The surface this nanobody covers, on a helix-turn-helix protein from Clostridium magnum, is formed mainly by a helix near the N terminus, a later helix and the loop that follows it. Basic side chains lie among hydrophobic ones, with backbone groups available for hydrogen bonding.

Target sequence: MIENNLKKYRKRLSITQQMIANELGVTKQYISKIERGEDTPNIDLCYRIKKYFENSAFEKSNGTQCINLKIEDLFYETNDVDIMNI

Starting nanobody: EVQLVESGGGVVQPGGSLRLSCAASGSGGNYLIMAWYRQAPGKQRELVALIFNSGSTESADSVKGRFTISRVNAKDTVYLQMNSLRPEDTALYYCYMLRIVRGEFVDYWGQGTLVTVSS

All structures and binding effects here are computed, not measured. Numbering runs sequentially along each chain, without an antibody scheme.

At the start, the binder's CDR1 and CDR2 rest against target Lys60 and Ser61. Its CDR3 spans target Tyr9, Arg12 and Leu13 on the early helix and Gln65 and Ile67 in the loop.

## Round 1: positions 98 and 107

For p.Leu98Glu with p.Asp107Glu, both in CDR3, predicted affinity is compromised. In the starting binder, Leu98 lies against target Arg12 and Asp107 forms a salt bridge with it. Acids look reasonable beside an arginine, but the variant has no reliably modelled pose, so contacts cannot explain the loss. The starting design stays.

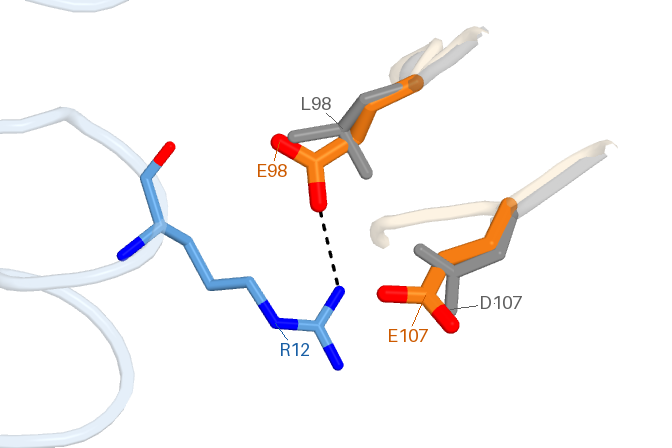
Binder p.Leu98Glu and p.Asp107Glu beside target Arg12, with old side chains gray, new ones orange and target residues blue. Here and below, any dashes link polar atoms that lie close in one sampled model; the text goes by what most predictions agree on, which may be fewer bonds.

## Round 2: positions 33 and 107

The variant with p.Ile33Lys in CDR1 and p.Asp107Glu is predicted to bind far more strongly than the start. Binder Ile33 only grazes target Arg12 and Ser14, whereas the longer lysine donates a hydrogen bond to the Arg12 backbone. Binder Glu107 preserves the salt bridge to that arginine.

Nearby, binder Leu32 gains packing against target Ala57 and a backbone hydrogen bond to Gln65, while binder Phe52 reaches target Leu13. This round does not separate the substitutions, and both are carried forward.

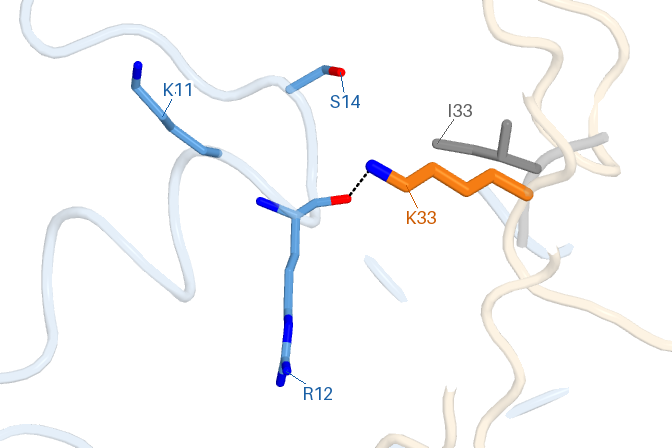
Binder p.Ile33Lys with target Lys11, Arg12 and Ser14.

## Round 3: positions 103 and 104

Upon p.Gly103Thr and p.Glu104Ile in CDR3, the complex is expected to form less readily. The threonine keeps glycine's main-chain hydrogen bond with target Asn68 and adds packing against Ile67 and Asn68. The isoleucine loses glutamate's marginal contact with target Ile67. These contacts do not explain the decline, and neither change is kept.

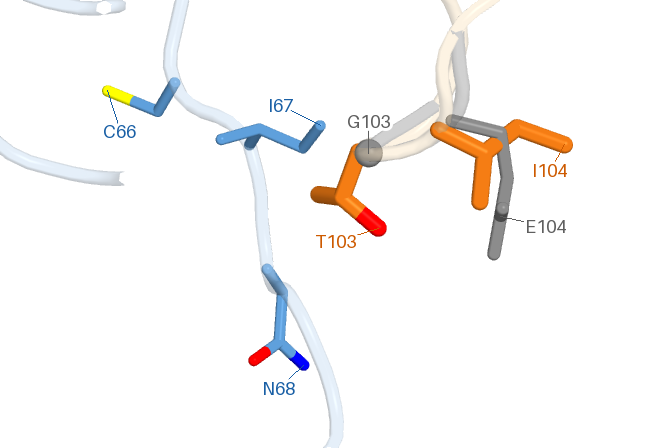
Binder p.Gly103Thr and p.Glu104Ile with target Cys66, Ile67 and Asn68.

## Round 4: positions 52 and 53

For p.Phe52Arg with p.Asn53Leu in CDR2, computed affinity is severely compromised. The arginine hydrogen-bonds to target Ser14 but gives up the ring's packing against Leu13 and Lys60. The leucine still meets target Ser61 but lacks asparagine's main-chain bond with Lys60.

Binder Lys33 also shifts its bond from the backbone of target Arg12 to that of Lys11. A charged group probably suits this nonpolar contact poorly, though either substitution could be responsible. Both are dropped.

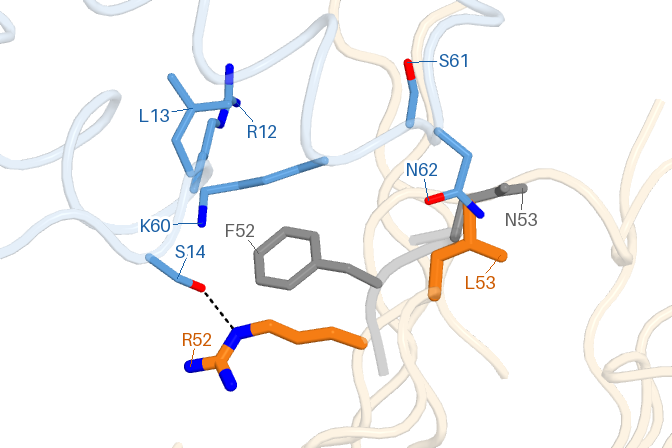
Binder p.Phe52Arg and p.Asn53Leu with target Leu13, Ser14, Lys60 and Ser61.

## Round 5: position 33

The p.Lys33Asn variant seems, as modelled, to bind less strongly than the best design so far. Asparagine only brushes target Arg12, losing the bond to its backbone, and binder Leu32 loses its bond to target Gln65. Asparagine can donate hydrogen bonds too, so what it lacks is probably reach. The lysine stays.

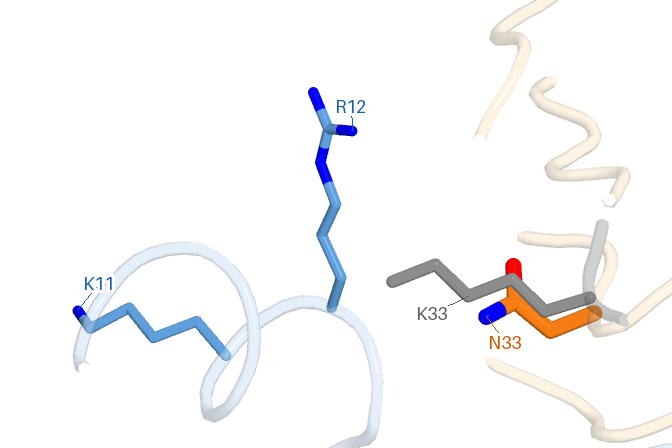
Binder p.Lys33Asn with target Lys11 and Arg12.

## Round 6: positions 105 and 107

Upon p.Phe105Trp and p.Glu107Tyr in CDR3, the complex is predicted to form about as readily. Tryptophan covers the same target patch as phenylalanine: Tyr9, Arg12, Leu13 and Ile67. The new tyrosine forfeits the salt bridge to target Arg12 and finds no lasting partner. Either that bridge contributes little or the larger ring compensates. The pair is not adopted.

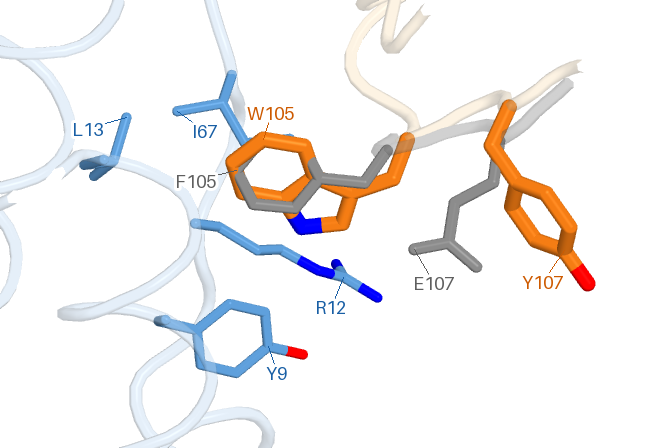
Binder p.Phe105Trp and p.Glu107Tyr with target Tyr9, Arg12, Leu13 and Ile67.

## Round 7: positions 33 and 52

For p.Lys33Val with p.Phe52Trp, predicted affinity falls sharply. Valine has no side-chain donor for the backbone of target Arg12, and tryptophan holds target Leu13 and Lys60 but leaves Ser14. Target Gln65 now bonds to binder Asn30 in place of Leu32. Round 5 suggests that losing the lysine is part of the cost, while the tryptophan's share is unknown. Neither is retained.

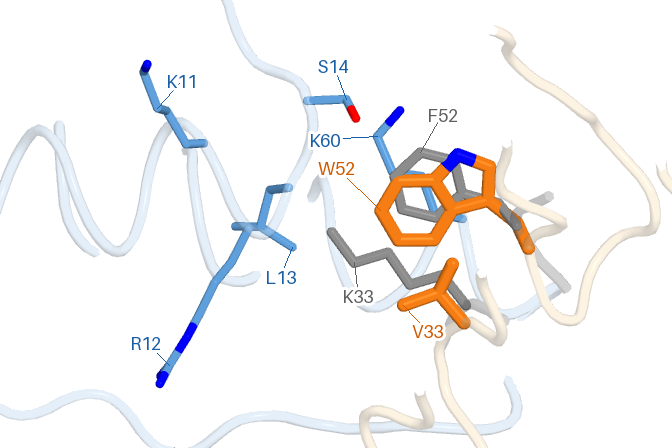
Binder p.Phe52Trp and p.Lys33Val with target Arg12, Leu13, Ser14 and Lys60.

## Round 8: position 98

The p.Leu98Glu variant is expected to bind more strongly than the best design so far, and replaces it. Glutamate lies against target Arg12 as leucine does and adds a salt bridge, the likely source of the gain. Binder Asn30 picks up target Thr64, and binder Asn53 bonds to the backbone of target Ser61. Binder Leu32 trades target Ala57 and Gln65 for Leu13.

This design differs from the round 1 variant only in having lysine at position 33, so the glutamates appear to need that lysine to pay off.

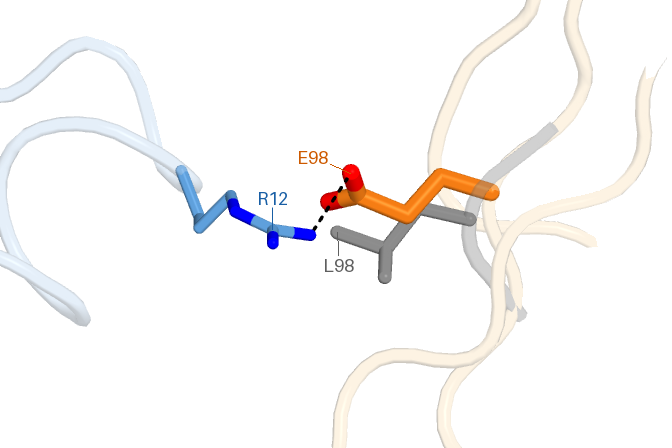
Binder p.Leu98Glu with target Arg12.

## Round 9: positions 29 and 50

Upon p.Gly29Tyr in CDR1 and p.Leu50His in CDR2, the modelled complex forms less readily. Before and after, these positions merely skim target Thr64 and Ser14, respectively. Binder Asn30 gains a hydrogen bond to target Gln65, but binder Glu58 loses one to target Ser14, so the cost may be indirect. Both changes are discarded.

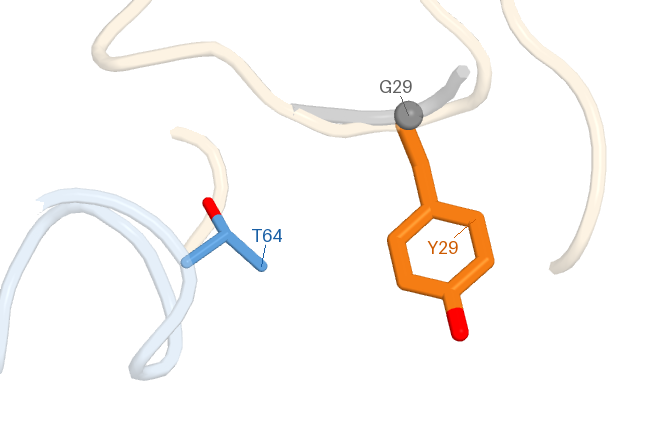
Binder p.Gly29Tyr with target Thr64.

## Round 10: position 105

For p.Phe105Leu, computed affinity is greatly reduced. Leucine still meets target Tyr9 and Ile67 but here misses Arg12. Binder Asn53 also loses hydrogen bonds to target Ser61 and Thr64, although CDR3 gains contacts with target Cys66 and Asn68. A broad aromatic face probably fits this patch better than a branched aliphatic group. Phenylalanine stays.

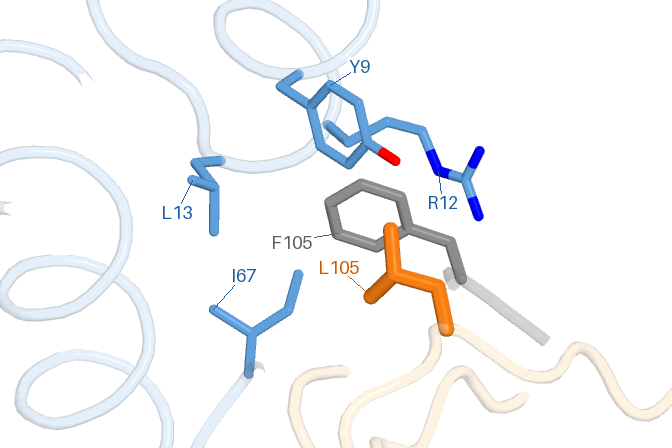
Binder p.Phe105Leu with target Tyr9, Arg12, Leu13 and Ile67.

## Round 11: position 31

The CDR1 variant p.Tyr31Trp is predicted to bind about as strongly as the best design so far. Tyrosine bonds to target Thr64 through its backbone, whereas tryptophan makes only glancing contact with target Ser61, Thr64 and Gln65. That bond may therefore matter little. The tyrosine is kept.

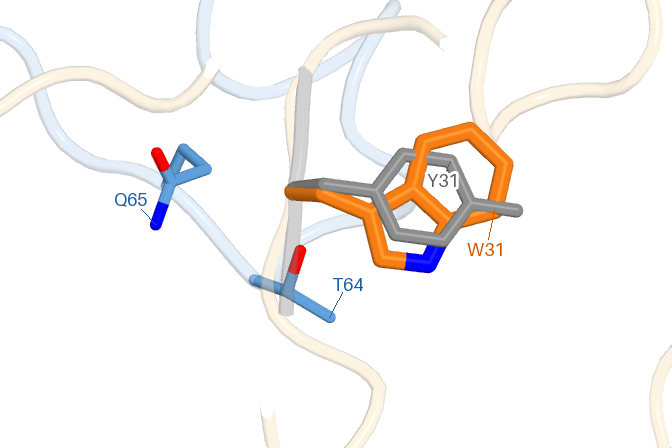
Binder p.Tyr31Trp with target Thr64 and Gln65.

## Round 12: positions 104 and 105

Upon p.Glu104Tyr and p.Phe105Leu, the complex is expected to form far less readily. Tyrosine gives up glutamate's salt bridge with target Lys8 and hardly engages Asn68 and Lys70. This time leucine retains target Tyr9, Arg12 and Ile67. The lost charge pair may add to the penalty already seen for leucine alone. Neither change goes forward.

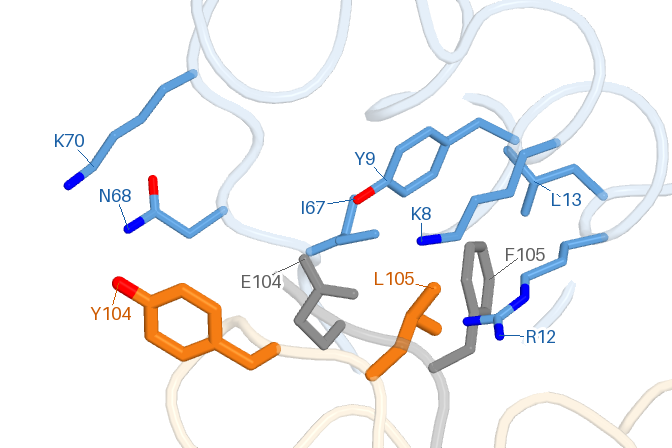
Binder p.Phe105Leu and p.Glu104Tyr with target Lys8, Tyr9, Arg12, Ile67, Asn68 and Lys70.

## Round 13: positions 29 and 105

For p.Gly29Ile with p.Phe105Leu, predicted affinity is heavily compromised. Isoleucine loses glycine's faint contact with target Thr64, and binder Asn53 loses its hydrogen bond to that threonine. Leucine again reaches target Tyr9, Arg12 and Ile67, which suggests that touching the same residues cannot replace the ring. The pair is dropped.

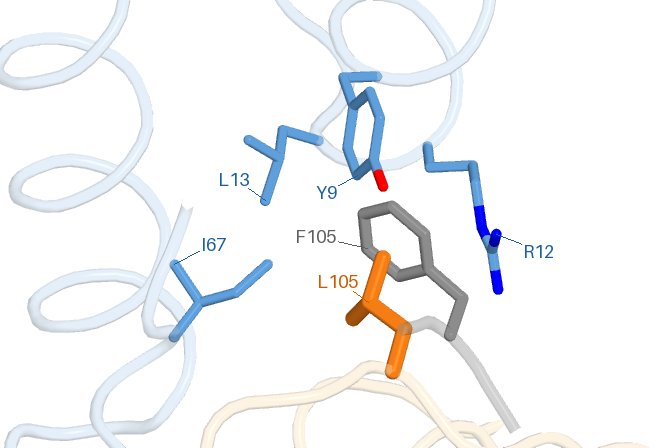
Binder p.Phe105Leu with target Tyr9, Arg12, Leu13 and Ile67.

## Round 14: positions 32 and 100

The variant with p.Leu32Tyr in CDR1 and p.Ile100Val in CDR3 is computed to bind far less strongly. Beforehand, binder Leu32 nestles against target Leu13 and Lys60, and binder Ile100 against target Gln65 and Ile67. Tyrosine might crowd its site, or valine underfill its own, but no dependable pose emerges to show either. Both are set aside.

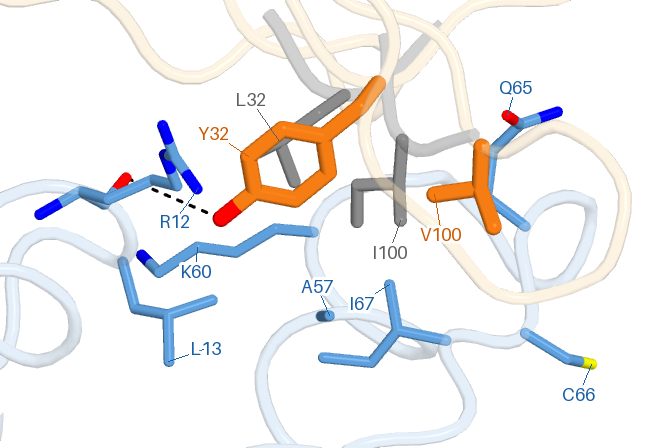
Binder p.Leu32Tyr and p.Ile100Val with target Leu13, Lys60, Gln65 and Ile67.

## Round 15: positions 50 and 52

Upon p.Leu50Thr and p.Phe52Ser, the complex is predicted to form much less readily. Binder Leu50 is peripheral, near target Ser14, while binder Phe52 covers target Leu13, Ser14 and Lys60. Losing that ring is a plausible cause, but the changes come together and the variant cannot be placed with confidence. Neither is kept.

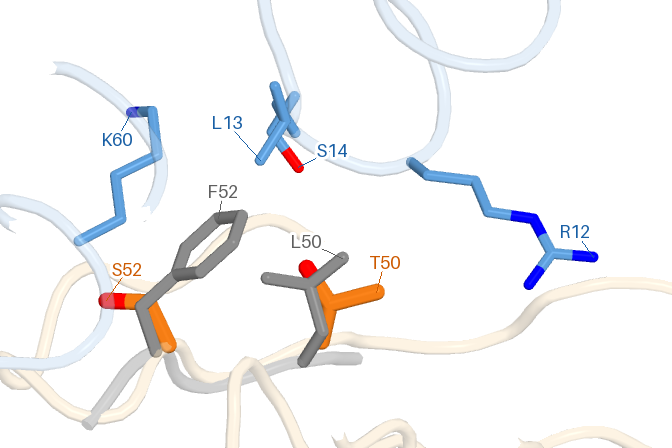
Binder p.Phe52Ser and p.Leu50Thr with target Leu13, Ser14 and Lys60.

## Round 16: positions 102 and 103

For p.Arg102Gly with p.Gly103Ile in CDR3, predicted affinity is improved. Binder Arg102 has no stable partner, and its replacement lightly touches target Cys66, Ile67 and Asn68. Binder position 103 exchanges a main-chain bond with target Ile67 for a backbone bond to Tyr9, and its new side chain settles against target Leu69 and Asp73. Binder Tyr96 also gains a hydrogen bond to target Arg12.

Moving the glycine may let the loop turn so that isoleucine reaches new surface. Both substitutions are carried forward, with neither tested alone.

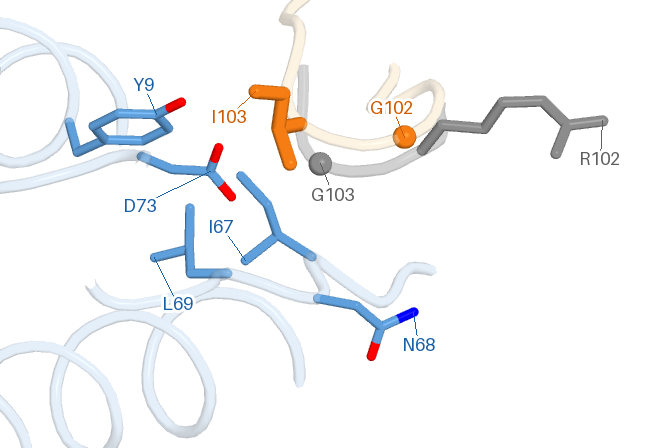
Binder p.Gly103Ile and p.Arg102Gly with target Tyr9, Ile67, Asn68, Leu69 and Asp73.

## Round 17: positions 58 and 100

The variant with p.Glu58Asp in CDR2 and p.Ile100Arg seems, as modelled, to bind far less strongly. The shorter acid loses the hydrogen bond to target Ser14. Arginine keeps the backbone bond to target Gln65 and adds a bond to the Ile67 backbone, but no longer lies against Gln65.

Binder Ile103 loses target Tyr9 and Leu69, and binder Tyr96 loses target Arg12, suggesting that CDR3 is displaced. Both changes are rejected.

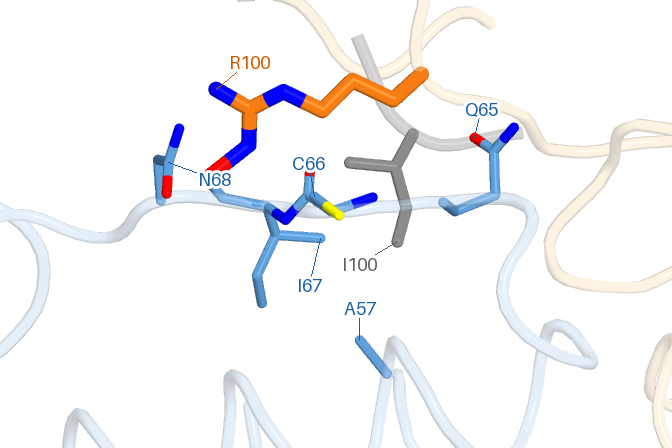
Binder p.Ile100Arg with target Ala57, Gln65, Cys66, Ile67 and Asn68.

## The resulting design

The best design overall comes from round 16 and carries p.Ile33Lys, p.Leu98Glu, p.Arg102Gly, p.Gly103Ile and p.Asp107Glu. It is predicted to bind far more strongly than the start, with a confidently modelled interface.

Final nanobody: EVQLVESGGGVVQPGGSLRLSCAASGSGGNYLKMAWYRQAPGKQRELVALIFNSGSTESADSVKGRFTISRVNAKDTVYLQMNSLRPEDTALYYCYMERIVGIEFVEYWGQGTLVTVSS

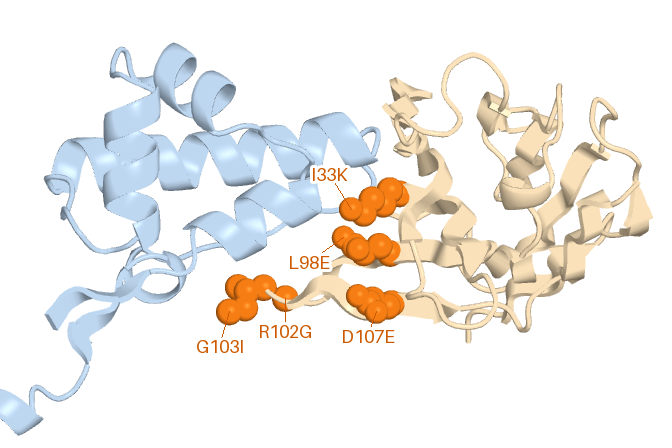
The whole final complex, with the target pale blue, the binder pale orange and side chains that differ from the start as orange spheres.

The predictions favor a binder that surrounds target Arg12, with a long donor, Lys33, for its backbone and an acid, Glu98, for its side chain. Binder Tyr96 and Glu107 join in, although the need for the latter is uncertain. They also favor aromatic rings at binder positions 52 and 105, aliphatic side chains at Leu32 and Ile100, and Gly102 paired with Ile103. Polar support comes from binder Asn53 along target Lys60 to Thr64, binder Glu58 at target Ser14 and binder Glu104 at target Lys8.

The clearest things to avoid in the binder are shortening Lys33 and replacing Phe105 with leucine. On the weaker evidence of paired substitutions, the predictions also disfavor charged or small polar residues at position 52, tyrosine at 32, valine or arginine at 100, and loss of the glutamates at 58 and 104.